Substitutions in an antibody Fv against a Winogradskyella DUF1311 protein

The target was a DUF1311 domain-containing protein from Winogradskyella, possibly just one domain of it: MRFRIFYKLLFGSMLFGFSQNTKDVGFIKEQTYLKYSEKVDCNNTSGSNFETRICLNIKLRRVDSIMLSKFDKFVNTVNNDSLKSIFLDYQKNWEAERKSISLLKSDGFKGHVEAIIYMSSMVELTKLRLKAIANILDEED

The site was mostly helical, mixing charged and hydrophobic side chains, with loops at its edges. Binding outcomes were computed from predicted structures, and neither was measured.

The starting Fv: VH: EVQLQQSGAELVKPGASVKLSCTASGFYFELYSLHWVKQRPEKGLEWIGRISPLDGSIKYDPKFQDKATITADTSSNTAYLQLSSLTSEDTAVYYCAGEFGYAFDYWGQGTTLTVSS VL: DIQMTQSPASLSASVGETVTITCRASGNARNFVAWYQQKQGKSPQLLVYNANKLADGVPSRFSGSGSGTQYSLKINSLQPEDFGSYYCQHNGLKSATFGGGTKLEIK

Numbering is sequential along each chain. HC and LC mark heavy- and light-chain residues, and unmarked ones are the target's. The parent means the best design so far.

Step 1. Phenylalanine went in place of HC Leu31, which packed on Lys59 and Val63, and histidine in place of LC Arg30, which hydrogen-bonded to the Asn76 backbone. Versus the parent, this variant was predicted to be about as good a binder and was not kept. HC Phe31 added Lys127 and LC His30 still bonded to Asn76, but HC Glu30 lost its Lys59 salt bridge, perhaps cancelling any gain.

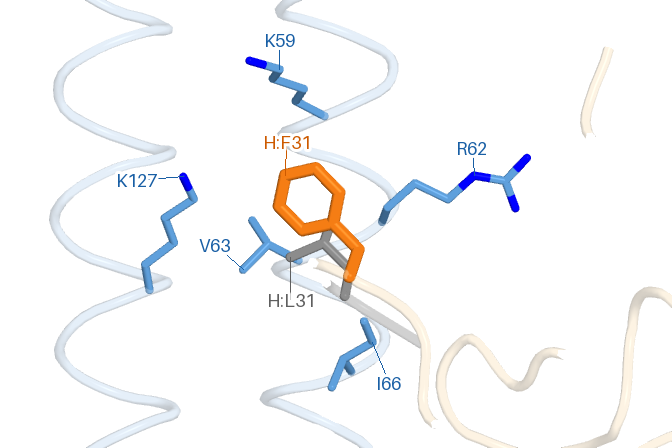
Phenylalanine (orange) in place of HC Leu31 (gray), with target residues Lys59, Val63 and Lys127 (blue). Here and below, any dashes link polar atoms that lie close in one sampled model; the text counts only contacts that most of the models share.

Step 2. Tryptophan replaced HC Phe100, which lay against Arg62 and Ile66, and leucine replaced HC Gly101, whose backbone bonded to Ser69 and Lys73. In the model, the pair strongly disfavored complex formation and was dropped. No reliable pose emerged. Enlarging both neighbors may have crowded the loop, though either alone could have been responsible.

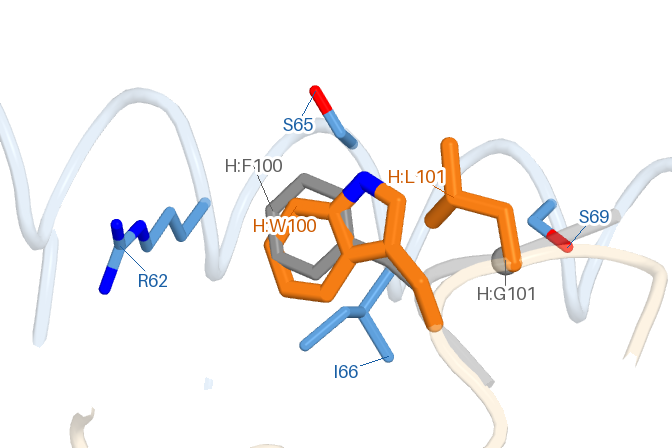
Tryptophan at HC 100 and leucine at HC 101, with Arg62, Ile66 and Ser69.

Step 3. Arginine went in place of HC Tyr28, which packed on Ile58, Lys59 and Arg62 and bonded to the Cys55 backbone. Predicted affinity went down sharply, so the parent stood. The variant could not be placed confidently, plausibly because a positive charge had replaced a packing ring beside two basic residues.

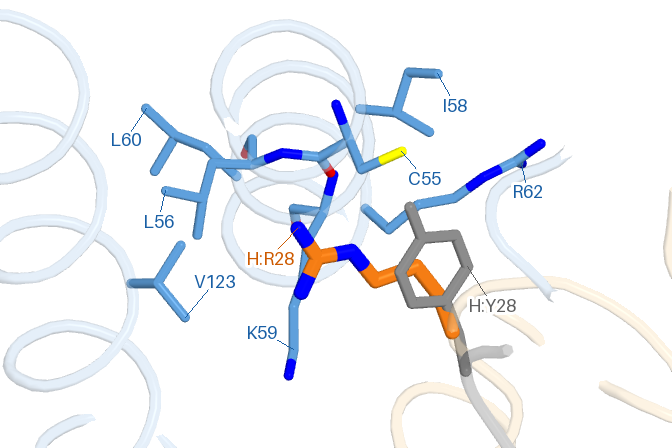
Arginine in place of HC Tyr28, with Cys55, Ile58, Lys59 and Arg62.

Step 4. Methionine replaced HC Phe27, which touched Cys42, Asn43 and Lys59, and histidine replaced LC Leu93, which rested on Lys73 and Leu137. The variant was expected to bind about as tightly as the parent, which stayed. HC Met27 made no lasting contact, while LC His93 hydrogen-bonded to Asp138 and the Ala134 backbone. A loss and a gain may have balanced.

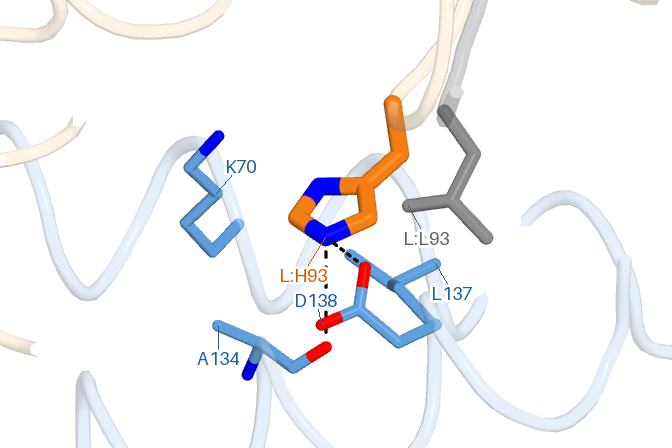
Histidine in place of LC Leu93, with Ala134, Leu137 and Asp138.

Step 5. Valine went in place of HC Pro53, which had no steady contact, and tryptophan in place of LC Gly92, which grazed Lys73. Computed affinity rose above the parent's, and both were carried forward. HC Val53 stayed off the target, while LC Trp92 packed on Thr77 and bonded to Lys73 through its backbone. HC Arg50 also lost a presumably repulsive approach to Lys70. The new packing likely helped, but neither substitution was tried alone.

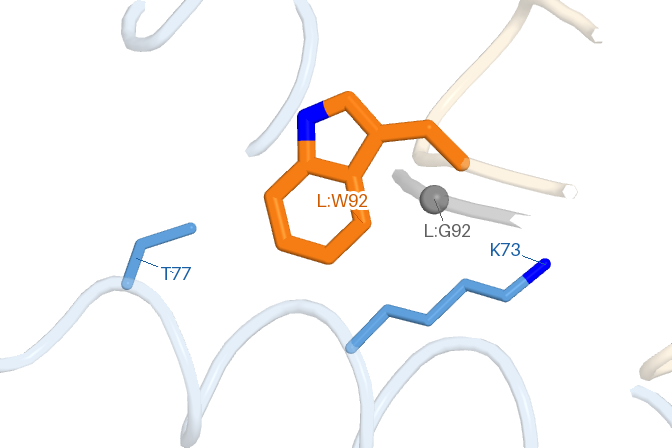
Tryptophan in place of LC Gly92, with Lys73 and Thr77.

Step 6. Lysine replaced HC Glu30, which formed salt bridges with Lys59 and Lys127. This variant was predicted to be a far weaker binder and was discarded. It had no convincing pose, most likely because reversing the charge turned attraction to both lysines into repulsion.

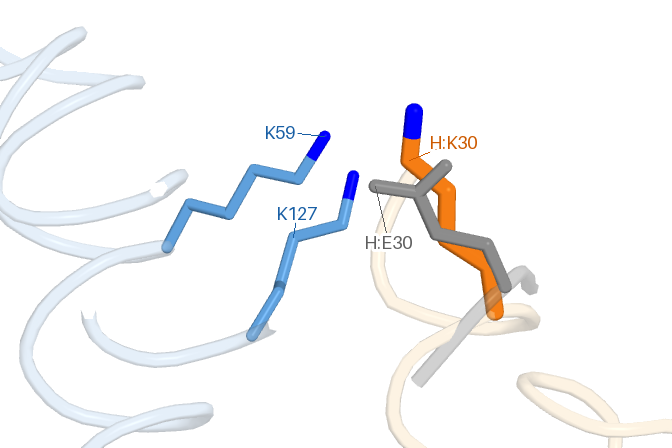
Lysine in place of HC Glu30, with Lys59 and Lys127.

Step 7. Asparagine went in place of HC Gly26, which brushed Asn43. The substitution seemed to leave modelled complex formation unaffected, so glycine stayed. The asparagine also only skimmed Asn43, suggesting that this edge position had room but little to offer.

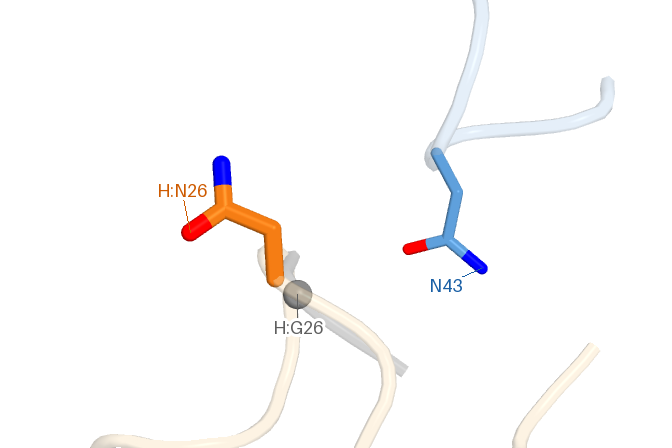
Asparagine in place of HC Gly26, with Asn43.

Step 8. Valine replaced HC Leu31, which sat on Lys59 and Val63, and arginine replaced LC Phe32, which packed on Asp72, Lys73 and Asn76. Computed affinity went down steeply, and neither was kept. No dependable pose was found. Valine may have been too short, or arginine may have been repelled by Lys73.

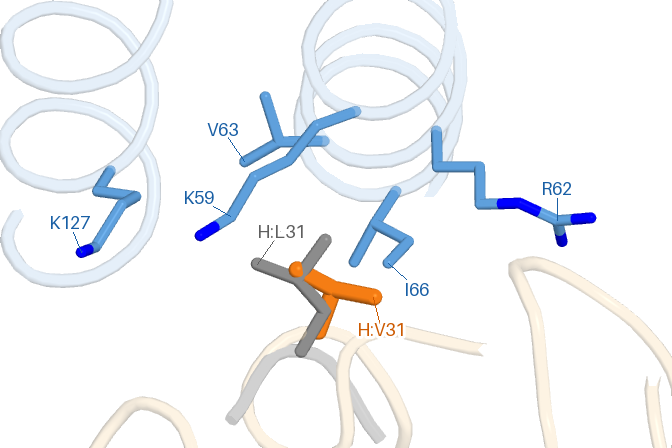
Valine in place of HC Leu31, with Lys59 and Val63.

Step 9. Phenylalanine went in place of HC Ser52, which had no consistent target contact. The variant was expected to bind more tightly and became the parent. The ring packed on Leu130, Ala134 and Lys70, probably covering hydrophobic surface that serine could not reach. As a lone substitution, it could take the credit.

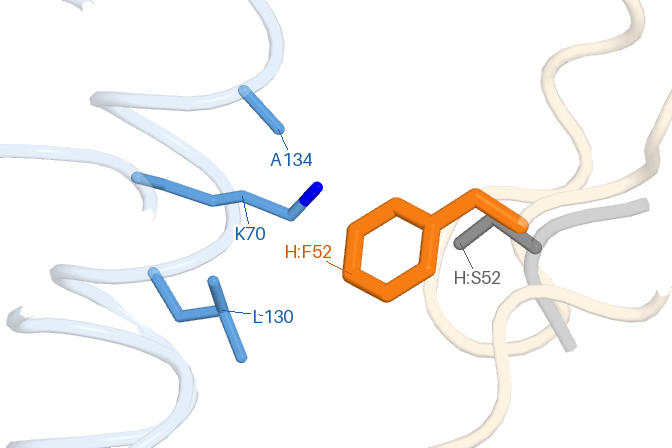
Phenylalanine in place of HC Ser52, with Lys70, Leu130 and Ala134.

Step 10. Tryptophans replaced HC Arg50 and HC Ser57, both at the fringe of Asp138. Predicted affinity sank far below the parent's, and both were dropped. HC Trp57 packed on Asp138, HC Trp50 made no stable contact, and HC Phe27 lost Ile58. These modest changes did not explain so large a fall.

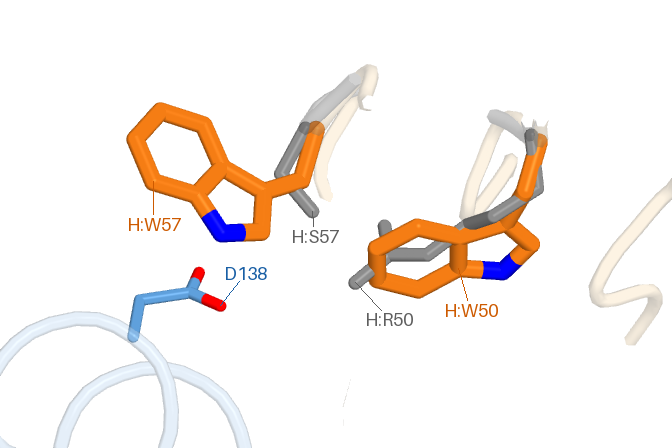
Tryptophans at HC 50 and HC 57, with Asp138.

Step 11. Phenylalanine went in place of HC Tyr28, now packing on Ile58 and Arg62, and tryptophan in place of HC Gly101, whose backbone bonded to Lys73. This variant was predicted to be the stronger binder and became the parent. HC Phe28 kept the same contacts without a hydroxyl. HC Trp101 lay across Arg62, Ser65, Ile66 and Ser69 and hydrogen-bonded to Ser65. That coverage was the likelier cause, though it was not isolated. It also suggested that bulk at HC 101 alone had not been the trouble in step 2.

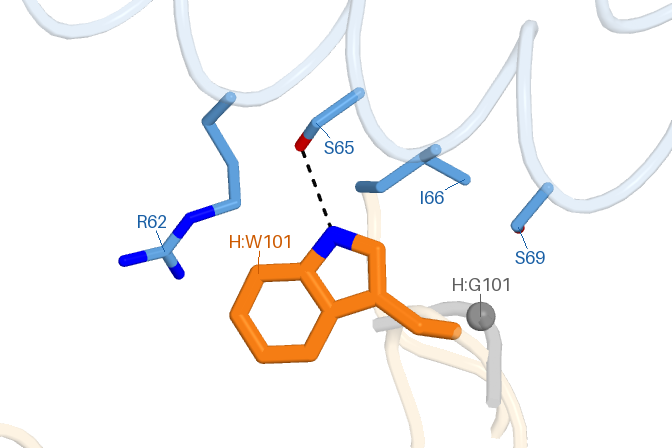
Tryptophan in place of HC Gly101, with Arg62, Ser65, Ile66 and Ser69.

Step 12. Serine replaced HC Tyr102, which packed on Ser69 and Asp72 and bonded to the latter, and asparagine replaced LC Arg30, still bonded to Asn76. The pair heavily disfavored complex formation in the model and was set aside. HC Ser102 made only a hydrogen bond to Ser69, and LC Asn30 lost touch with the target. Both shorter side chains apparently lacked the reach.

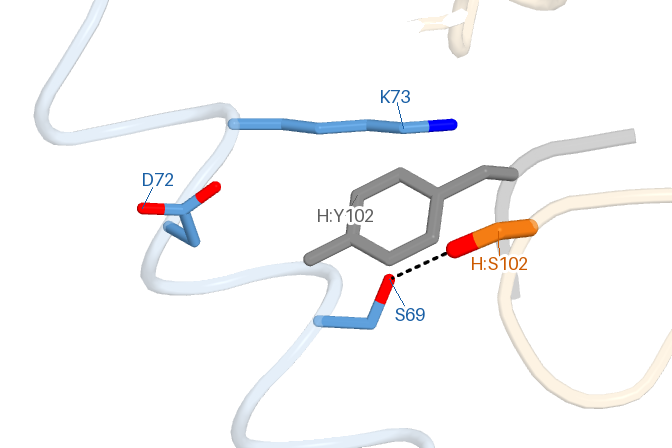
Serine in place of HC Tyr102, with Ser69, Asp72 and Lys73.

Step 13. Methionine went in place of HC Leu31, now against Arg62, Val63 and Ile66, and tryptophan in place of HC Phe52, on Leu130 and Ala134. Predicted affinity went down a long way, so the parent stayed. No trustworthy pose resulted. Since HC 31 had tolerated phenylalanine, an oversized ring at HC 52 was one possibility, but methionine could not be cleared.

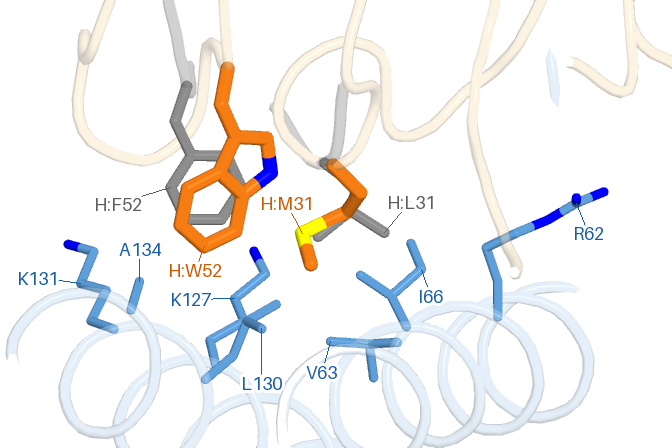
Methionine at HC 31 and tryptophan at HC 52, with Val63, Ile66, Leu130 and Ala134.

Step 14. Aspartate replaced LC Asn91, whose backbone bonded to Lys73, and glycine returned in place of LC Trp92, which packed on Thr77. The variant was expected to bind much more weakly and was not kept. LC Asp91 added a salt bridge to Lys73, but the Thr77 packing vanished. Losing the ring probably mattered, as step 5 suggested, though the aspartate may have had its own cost.

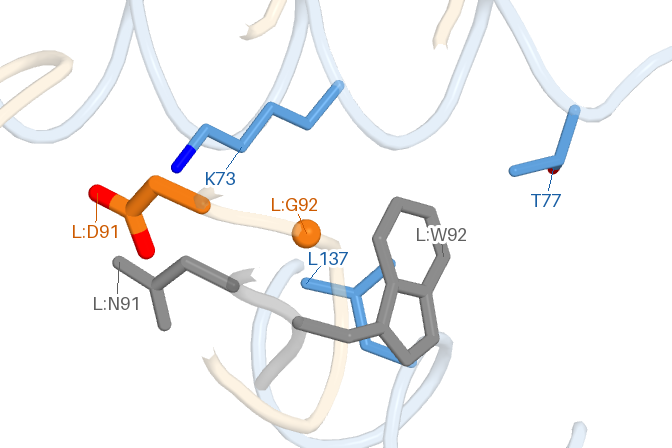
Aspartate at LC 91 and glycine at LC 92, with Lys73 and Thr77.

Step 15. Valine went in place of HC Phe27, by then packed on Cys42, Cys55, Ile58 and Lys59, and asparagine again in place of LC Arg30, at Asn76. Computed affinity sank far below the parent's, and both were dropped. The pose was too uncertain to read. Valine may have underfilled the site, but LC Asn30 was shared with step 12 and remained equally suspect.

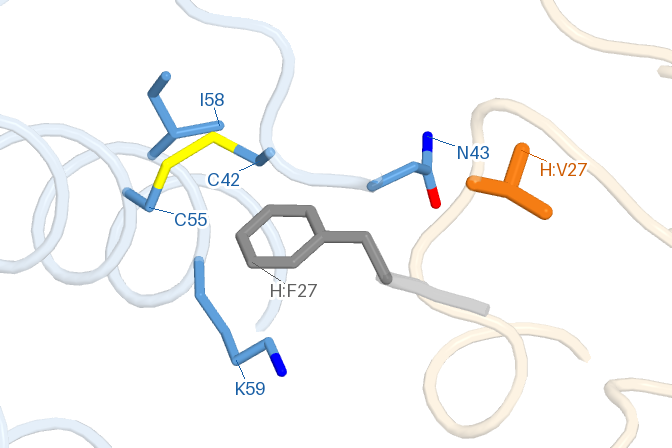
Valine in place of HC Phe27, with Cys42, Cys55, Ile58 and Lys59.

The best design came from step 11 and carried HC Phe28, Phe52, Val53 and Trp101 with LC Trp92. It had a confidently modelled interface and was predicted to bind far better than the start: VH: EVQLQQSGAELVKPGASVKLSCTASGFFFELYSLHWVKQRPEKGLEWIGRIFVLDGSIKYDPKFQDKATITADTSSNTAYLQLSSLTSEDTAVYYCAGEFWYAFDYWGQGTTLTVSS VL: DIQMTQSPASLSASVGETVTITCRASGNARNFVAWYQQKQGKSPQLLVYNANKLADGVPSRFSGSGSGTQYSLKINSLQPEDFGSYYCQHNWLKSATFGGGTKLEIK

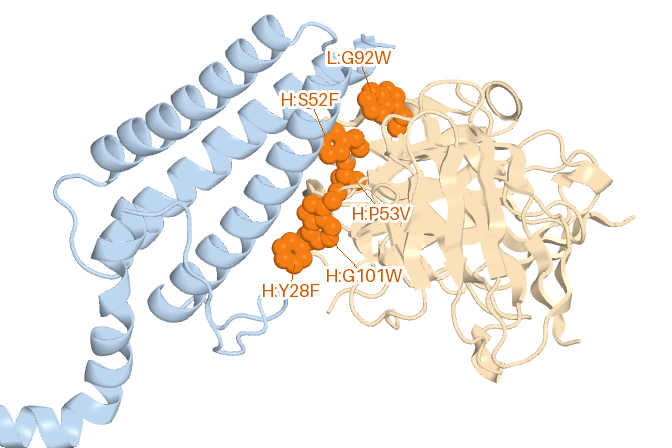
The final complex, with the target pale blue, the binder pale orange and side chains differing from the start as orange spheres.

The predictions favored aromatic rings where small residues had left target surface uncovered: phenylalanine at HC 52 over Leu130 and Ala134 and, on evidence from paired substitutions, tryptophan at HC 101 along Arg62 to Ser69 and at LC 92 on Thr77. They also favored an acid at HC 30 between Lys59 and Lys127, and phenylalanine or tyrosine at HC 28 against Ile58 and Arg62.

Less certainly, they supported keeping rings at HC 27, 100 and 102 and LC 32, leucine or phenylalanine at HC 31, and arginine or histidine at LC 30 to reach Asn76. The clearest thing to avoid was positive charge at HC 28 or 30. Pairs that included a shortened contact residue also fared poorly, as did those with tryptophan at HC 50, 52, 57 or 100, so extra bulk appeared to pay only where it fitted.